Biochemist: The target is a sugar nucleotide-binding protein from Nitrospira sp.: MLPSLYPKATIVRTSLLYDLRTPNGATARLIRAIETDEPYTLFTDEYRCPMWMENLAEVLLKLAGKDYGGILNLGGPEHLNRWDLGMKLLQHFGIAPTPNIQEGTIEESNLIRPPDLTIDSSLAQQLLQTPLLSLEEAQQDAAP

The starting nanobody, numbered sequentially like the target, is: EVQLVESGGGLVQAGGSLRLSCVASGINFSNDLMAWYRQPPGNERDWVATIYRKLLFYADSVKGRFTVSRDNAKNTLYLQMNSLEPEDTATYYCWDHSNKIWGQGTLVTVSS

Predicted starting complex, target first:
């Protein structure tokens, strides 16, 4: 009897990713809207579990050393709306919001978007021993 | 009925201090993003400082000299201005970002 030649696959589900060294995707778009004075709305009723990219990279390296198969959720420990997250990241990069950056709600906007994409990352916390960092913890870790 | 009213402006010599207040009526701004702007004579309105919850933002020109704060129980926004320079001469406005409301302004004149 030959052992399995193909270890179980792991499917990783992530949440909203952010970088603290340079602005990434969503943060870069927010900063560009500030720079160009273009209307830009962040929703106070749109929740995510934001995760620092370097924290995700560390966790993925640790996962590669584990014998785990299946679905694994990897998100930050905080439940933040997009407006609050945007303001925190702007402060981190030393950039003030301008009047064209508007807070709003999905409820009032006639858009169809998922209001809350909370994921439960407790299995990853148990399995990996690597902490899933809050924004404040990530900022402390990213400091020179 | 919604108003923001600034006060505390006046004439001060360079190196001096002033504390500006902005009192809101008709709204509760405790969860709002609030800011101070200033308009020097003959110039555009410039951003000075912003406060949102615990987050504080300052223009480079005022960093270390000005402090923005709020007292939510009094529905009042403050700007403490220290080490004032003639370039700080302007009409100062408070701004409620969430409600898109400007105050009427208070004039600060810094003499050399």
């Amino acid at each position: 009897m030959l052992p399995s030649l193909y270890p179980k696959a792991t499917i990783v589900r992530t949440s909203l990713l952010y970088d603290l060294r340079t602005p990434n995707g969503a943060t870069a778009r927010l900063i560009r809207a500030i720079e160009t004075d273009e209307p830009y709305t962040l929703f106070t009723d749109e929740y995510r579990c934001p995760m620092w990219m370097e924290n995700l990279a560390e966790v993925l390296l640790k996962l590669a050393g584990k014998d785990y198969g299946g679905i694994l959720n990897l998100g930050g420990p905080e439940h933040l709306n997009r407006w609050d997250l945007g303001m925190k990241l702007l402060q981190h990069f030393g950039i003030a919001p301008t009047p064209n950056i508007q807070e709003g709600t999905i409820e009032e906007s006639n858009l169809i978007r998922p209001p809350d994409l909370t994921i439960d990352s407790s299995l990853a916390q148990q399995l990996l021993q690597t902490p899933l960092l809050s924004l404040e913890e990530a900022q402390q870790d990213a400091a020179p | 009925e919604v108003q923001l009213v600034e006060s505390g402006g006046g004439l001060v010599q360079a190196g001096g201090s002033l504390r500006l207040s902005c009192v809101a009526s008709g709204i509760n701004f405790s969860n709002d993003l609030m800011a101070w702007y200033r308009q020097p004579p003959g110039n555009e309105r410039d951003w000075v400082a912003t406060i949102y919850r615990k987050l504080l933002f300052y223009a480079d020109s005022v960093k270390g000299r000005f402090t923005v704060s709020r007292d939510n129980a009094k529905n009042t926004l403050y700007l403490q201005m220290n080490s004032l320079e003639p370039e700080d001469t302007a009409t100062y406005y408070c701004w409620d970002h969430s409600n898109k409301i400007w105050g009427q302004g208070t004039l600060v004149t810094v003499s050399s």

Structural biologist: All the structures and binding changes here are computational predictions, not observations.

Biochemist: What does p.Phe57Ile do, in the nanobody's CDR2?

Structural biologist: It makes predicted binding much weaker. In the parent, Phe57 lies against the target's Leu90, Gln91, Ile95, Ala96 and Pro97, a mostly nonpolar patch where a helix gives way to a loop. With isoleucine, the nanobody cannot be placed reliably. A short, branched side chain probably cannot cover that patch as the ring does.

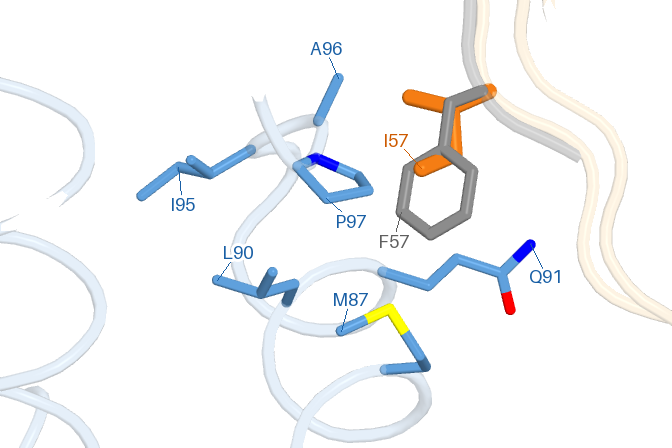
The p.Phe57Ile variant is laid onto the parent's pose near target Leu90, Gln91, Ile95 and Pro97, with the old side chain gray, the new one orange and target residues blue. In every panel, a dashed line is a polar contact in that particular model; the discussion ignores those that don't recur across predictions.

Biochemist: And p.Leu33Met, in CDR1?

Structural biologist: That variant is a poorer predicted binder. Leu33 rests on the target's Trp83 and Pro97. Methionine keeps those contacts and also reaches target Met87, so the contacts alone don't explain the loss. Perhaps ordering a more flexible chain costs more than the added contact returns.

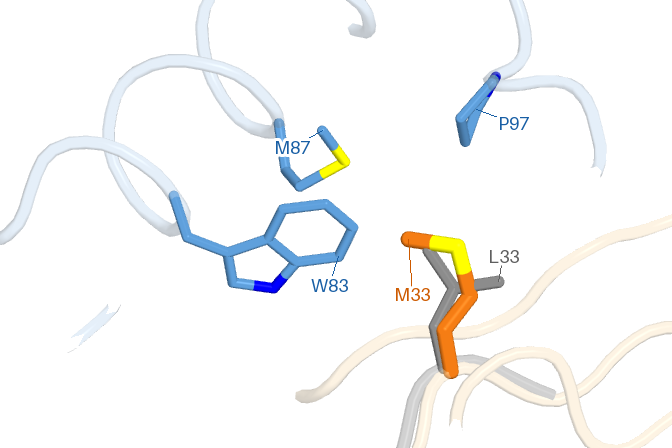
The p.Leu33Met change is shown with target Trp83, Met87 and Pro97.

Biochemist: What about p.Leu55Tyr together with p.Phe57Leu, both in CDR2?

Structural biologist: The pair is expected to be a far weaker binder. Leu55 normally sits along the target helix at Met87, Lys88 and Gln91, beside Phe57's patch. The variant has no dependable binding geometry. Tyrosine may crowd the helix, or leucine may underfill the space the ring leaves, but their effects can't be separated.

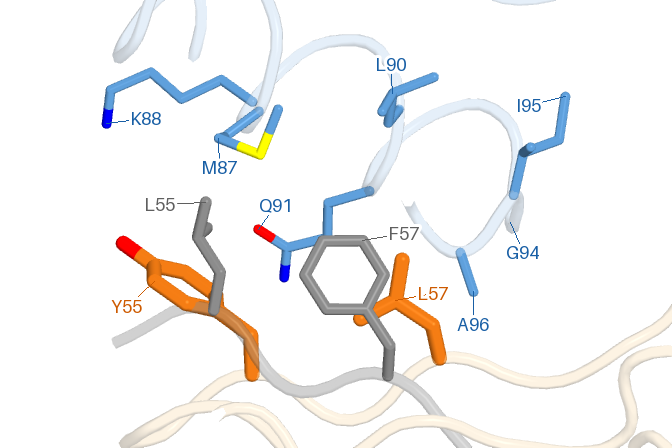
The p.Leu55Tyr and p.Phe57Leu changes appear with target Met87, Lys88, Leu90, Gln91 and Ile95.

Biochemist: How does p.Lys100His fare, in CDR3?

Structural biologist: Predicted binding is essentially unchanged. Lys100 leans on the target's Gln102, while histidine makes no lasting contact. That suggests the lysine contributes little. With nothing gained, the parent keeps it.

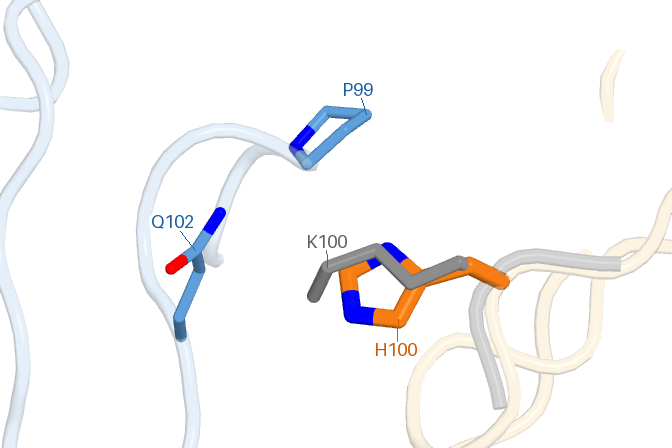
The p.Lys100His change is drawn beside target Pro99 and Gln102.

Biochemist: What happens with p.Leu55Ser?

Structural biologist: Predicted binding is far weaker. Leucine can cover target Met87 and the hydrocarbon stems of Lys88 and Gln91, since even polar residues offer greasy surface along their length. Serine is probably too small and polar for that, and no convincing complex emerges.

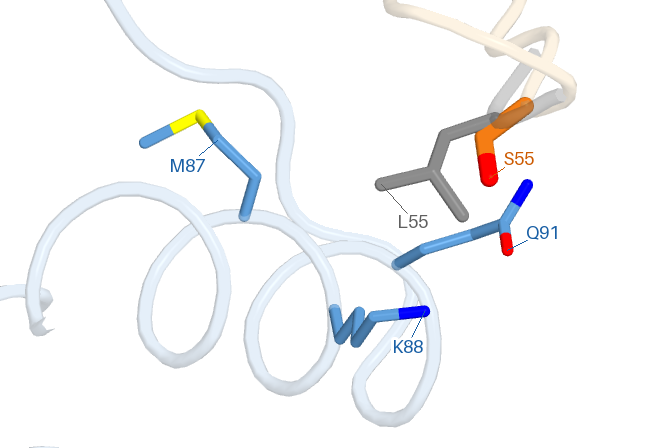
The p.Leu55Ser variant is overlaid on the parent's pose by target Met87, Lys88 and Gln91.

Biochemist: And p.Tyr52Asn with p.Leu56Ala, in CDR2?

Structural biologist: This is a much poorer predicted binder. Tyr52 hydrogen-bonds to the target's Trp83 and Asp84 and presses against Trp83 and Met87, while Leu56 bonds to target Gln91 through its backbone. The variant's placement is uncertain. Alanine could in principle keep a backbone bond, so I suspect the lost tyrosine, though neither change is isolated.

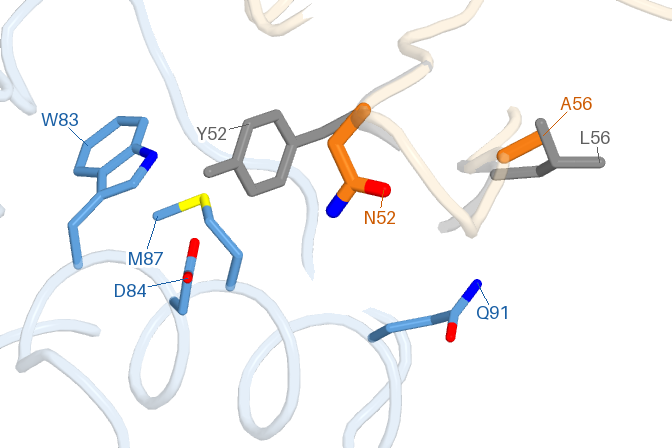
The p.Tyr52Asn and p.Leu56Ala changes are superposed on the parent's pose with target Trp83, Asp84, Met87 and Gln91.

Biochemist: What does p.Trp95Ile do, at the base of CDR3?

Structural biologist: It is expected to be a much weaker binder. Trp95 only grazes the target's Pro99, yet with isoleucine no trustworthy pose is found. So light a contact hardly explains that. The large ring may instead support CDR3 and its neighbours on the binding face.

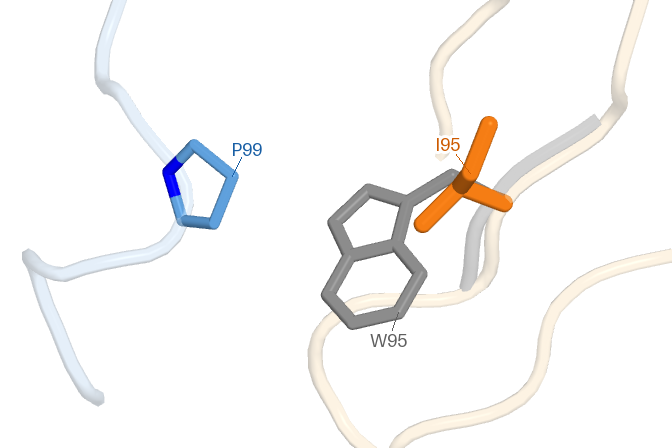
The p.Trp95Ile variant is laid onto the parent's pose next to target Pro99.

Biochemist: What about p.Leu33Tyr?

Structural biologist: Predicted binding is much weaker. Leucine's fit against target Trp83 and Pro97 gives way to a complex that can't be modelled reliably. Taken with methionine, this suggests the site prefers a compact hydrophobic side chain to a longer or bulkier one.

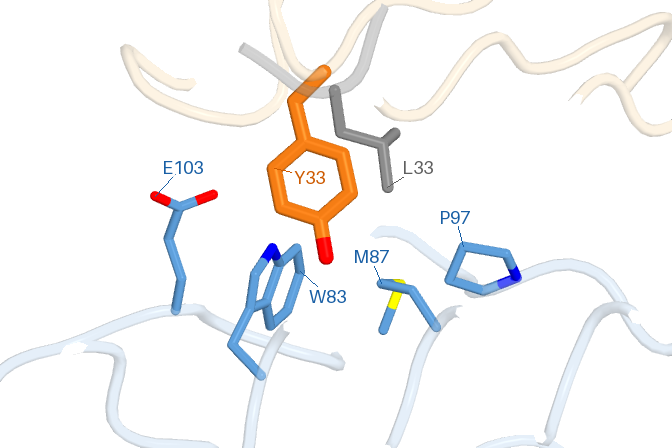
The p.Leu33Tyr variant is overlaid on the parent's pose among target Trp83, Met87, Pro97 and Glu103.

Biochemist: And p.Leu55Asn?

Structural biologist: That is a far poorer predicted binder, with no clear placement on the target. Asparagine is close to leucine in size, but brings a polar amide to the surface formed by target Met87, Lys88 and Gln91. Alongside serine, it suggests that nonpolar character matters here, and bulk alone is not enough.

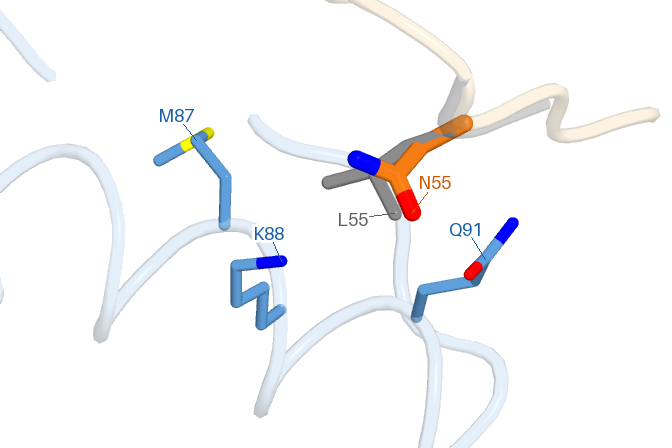
The p.Leu55Asn variant is superposed on the parent's pose beside target Met87, Lys88 and Gln91.

Biochemist: How do p.His97Asn and p.Lys100Arg do together, in CDR3?

Structural biologist: The variant is a better predicted binder and becomes the parent. His97 touches the target's Trp83 and Pro99 and hydrogen-bonds to the backbone of target Ile101. Asparagine gives up the packing but keeps that bond, and Arg100 rests on target Gln102 as lysine does. The nanobody's Asp32 also now lies near target Glu103, an unfavorable pairing of negative charges. These contacts don't account for the gain, and neither change can take the credit alone.

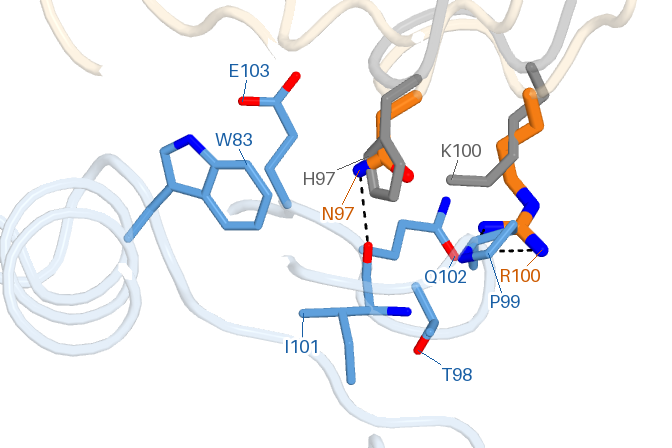
The p.His97Asn and p.Lys100Arg changes are shown with target Trp83, Pro99, Ile101, Gln102 and Glu103.

Biochemist: On that parent, what about p.Tyr52Arg with p.Arg100Leu?

Structural biologist: Predicted binding is far weaker. Tyr52's ring and hydrogen bonds at target Trp83 and Asp84 are removed, Arg100 is no longer there to meet target Gln102, and no reliable pose remains. Arginine at 52 could in principle pair with Asp84, but the nanobody's Arg53 already forms that salt bridge. Either change might contribute.

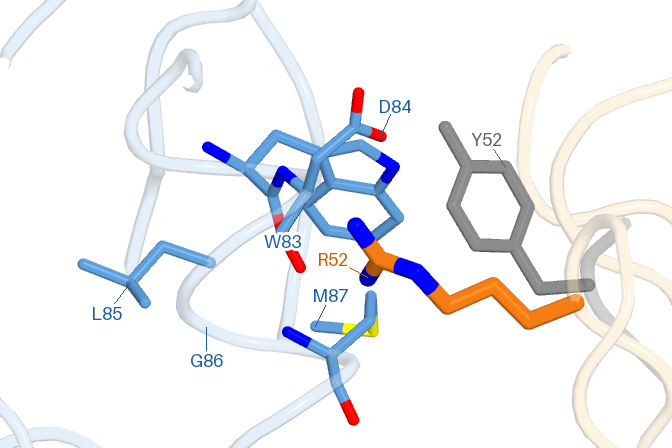
The p.Tyr52Arg change is laid onto the parent's pose near target Trp83, Asp84 and Met87.

Biochemist: And p.Leu55Thr with p.Arg100Asn?

Structural biologist: Together they give a much poorer predicted binder. The parent's contacts, Leu55 on the target helix and Arg100 on target Gln102, give way to an uncertain arrangement. Threonine fits the pattern of polar residues faring badly at 55, although the shorter side chain at 100 may share the blame.

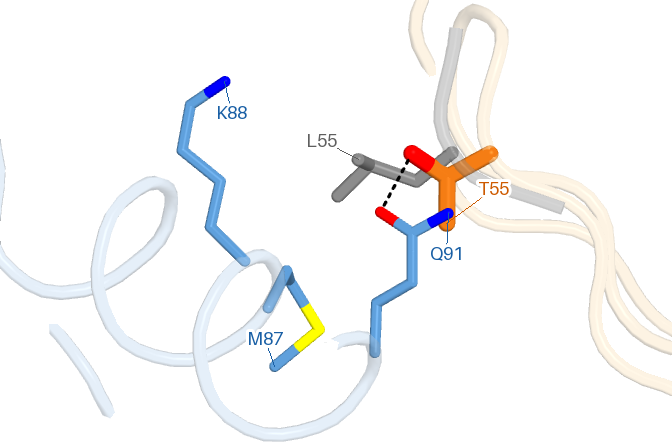
The p.Leu55Thr change is drawn with target Met87, Lys88 and Gln91.

Biochemist: What does p.Ser98Lys do, in CDR3?

Structural biologist: Predicted binding is stronger, and this variant becomes the parent. Ser98 hydrogen-bonds to the target's Glu103, whereas lysine lies against that residue, and the nanobody's Asp32 is no longer close to it. No salt bridge is evident, but a positive charge beside the glutamate and relief of the repulsion plausibly outweigh the lost bond.

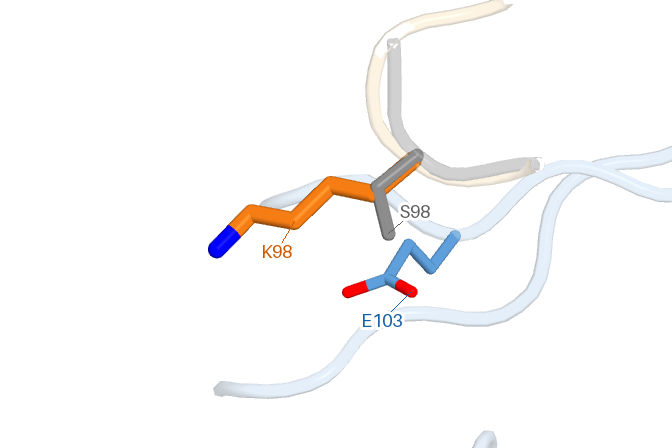
The p.Ser98Lys change is shown beside target Glu103.

Biochemist: What about p.Phe57Pro on that background?

Structural biologist: It is expected to be a far weaker binder. The broad contact with the target from Leu90 and Gln91 across to Pro97 has no dependable counterpart in the variant. Like isoleucine, proline lacks the aromatic face that seems to suit this patch, and it may also distort the backbone.

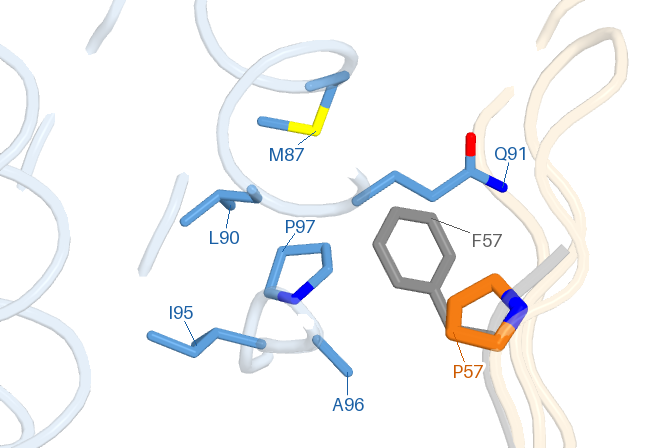
The p.Phe57Pro variant is overlaid on the parent's pose with target Leu90, Gln91, Ile95, Ala96 and Pro97.

Biochemist: And p.Asn28Thr, in CDR1?

Structural biologist: Predicted binding stays about the same. Neither residue touches the target consistently, which probably explains the indifference. The parent keeps asparagine.

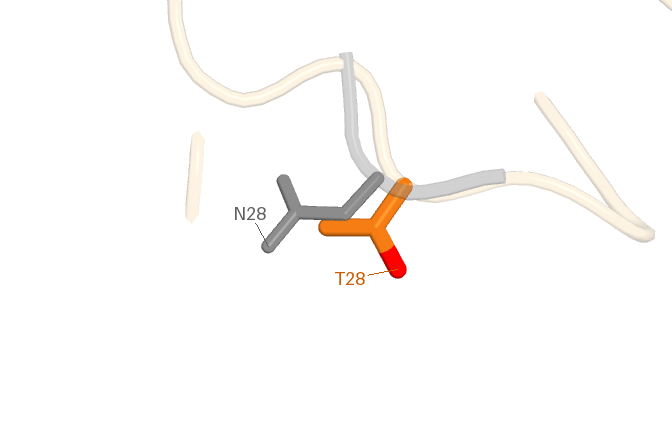
The p.Asn28Thr change is shown with no target residue near enough to draw.

Biochemist: How does p.Tyr52Arg fare with p.Arg100Lys?

Structural biologist: That variant is a much poorer predicted binder, with no credible pose. In this parent, Arg100 hydrogen-bonds to the backbone of target Pro99 as well as touching Gln102, so lysine may cost something. But the starting design is modelled in place with Lys100, and every variant lacking Tyr52 does badly. Losing the tyrosine's grip on target Trp83, Asp84 and Met87 is the likelier cause, though it is never changed alone.

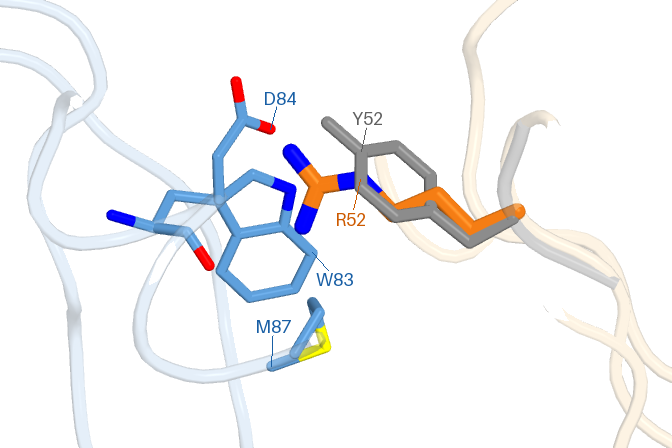
The p.Tyr52Arg change is superposed on the parent's pose by target Trp83, Asp84 and Met87.

Biochemist: Which design comes out best overall?

Structural biologist: The one carrying p.His97Asn, p.Ser98Lys and p.Lys100Arg. It is a far better predicted binder than the start, with a confidently modelled interface. Its sequence is: EVQLVESGGGLVQAGGSLRLSCVASGINFSNDLMAWYRQPPGNERDWVATIYRKLLFYADSVKGRFTVSRDNAKNTLYLQMNSLEPEDTATYYCWDNKNRIWGQGTLVTVSS

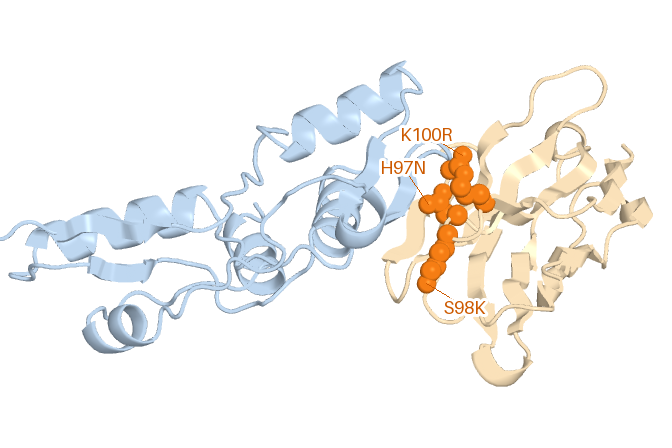
The whole final complex has the target in pale blue, the nanobody in pale orange and the side chains that differ from the start as orange spheres.

Biochemist: So what does this target want from a binder?

Structural biologist: The predictions favor well-fitted nonpolar side chains over its helix and adjoining loop: aromatic Phe57 on the patch from target Leu90 to Pro97, Leu55 along target Met87, Lys88 and Gln91, and compact Leu33 against target Trp83 and Pro97. They favor keeping Trp95, and Tyr52 for both packing and hydrogen bonding, with Arg53 beside it pairing with target Asp84. The framework's Tyr37 and Trp47 also meet the target loop, though neither is varied.

Along the target's strand, they favor polar and positive CDR3 residues: Asn97 bonding to the backbone of Ile101, Lys98 beside Glu103, and Arg100 at Pro99 and Gln102, with 97 and 100 supported as a pair. They disfavor polar residues at 55, longer or bulkier ones at 33, losing the aromatic rings at 57, 95 and probably 52, and perhaps any negative charge near the target's Glu103.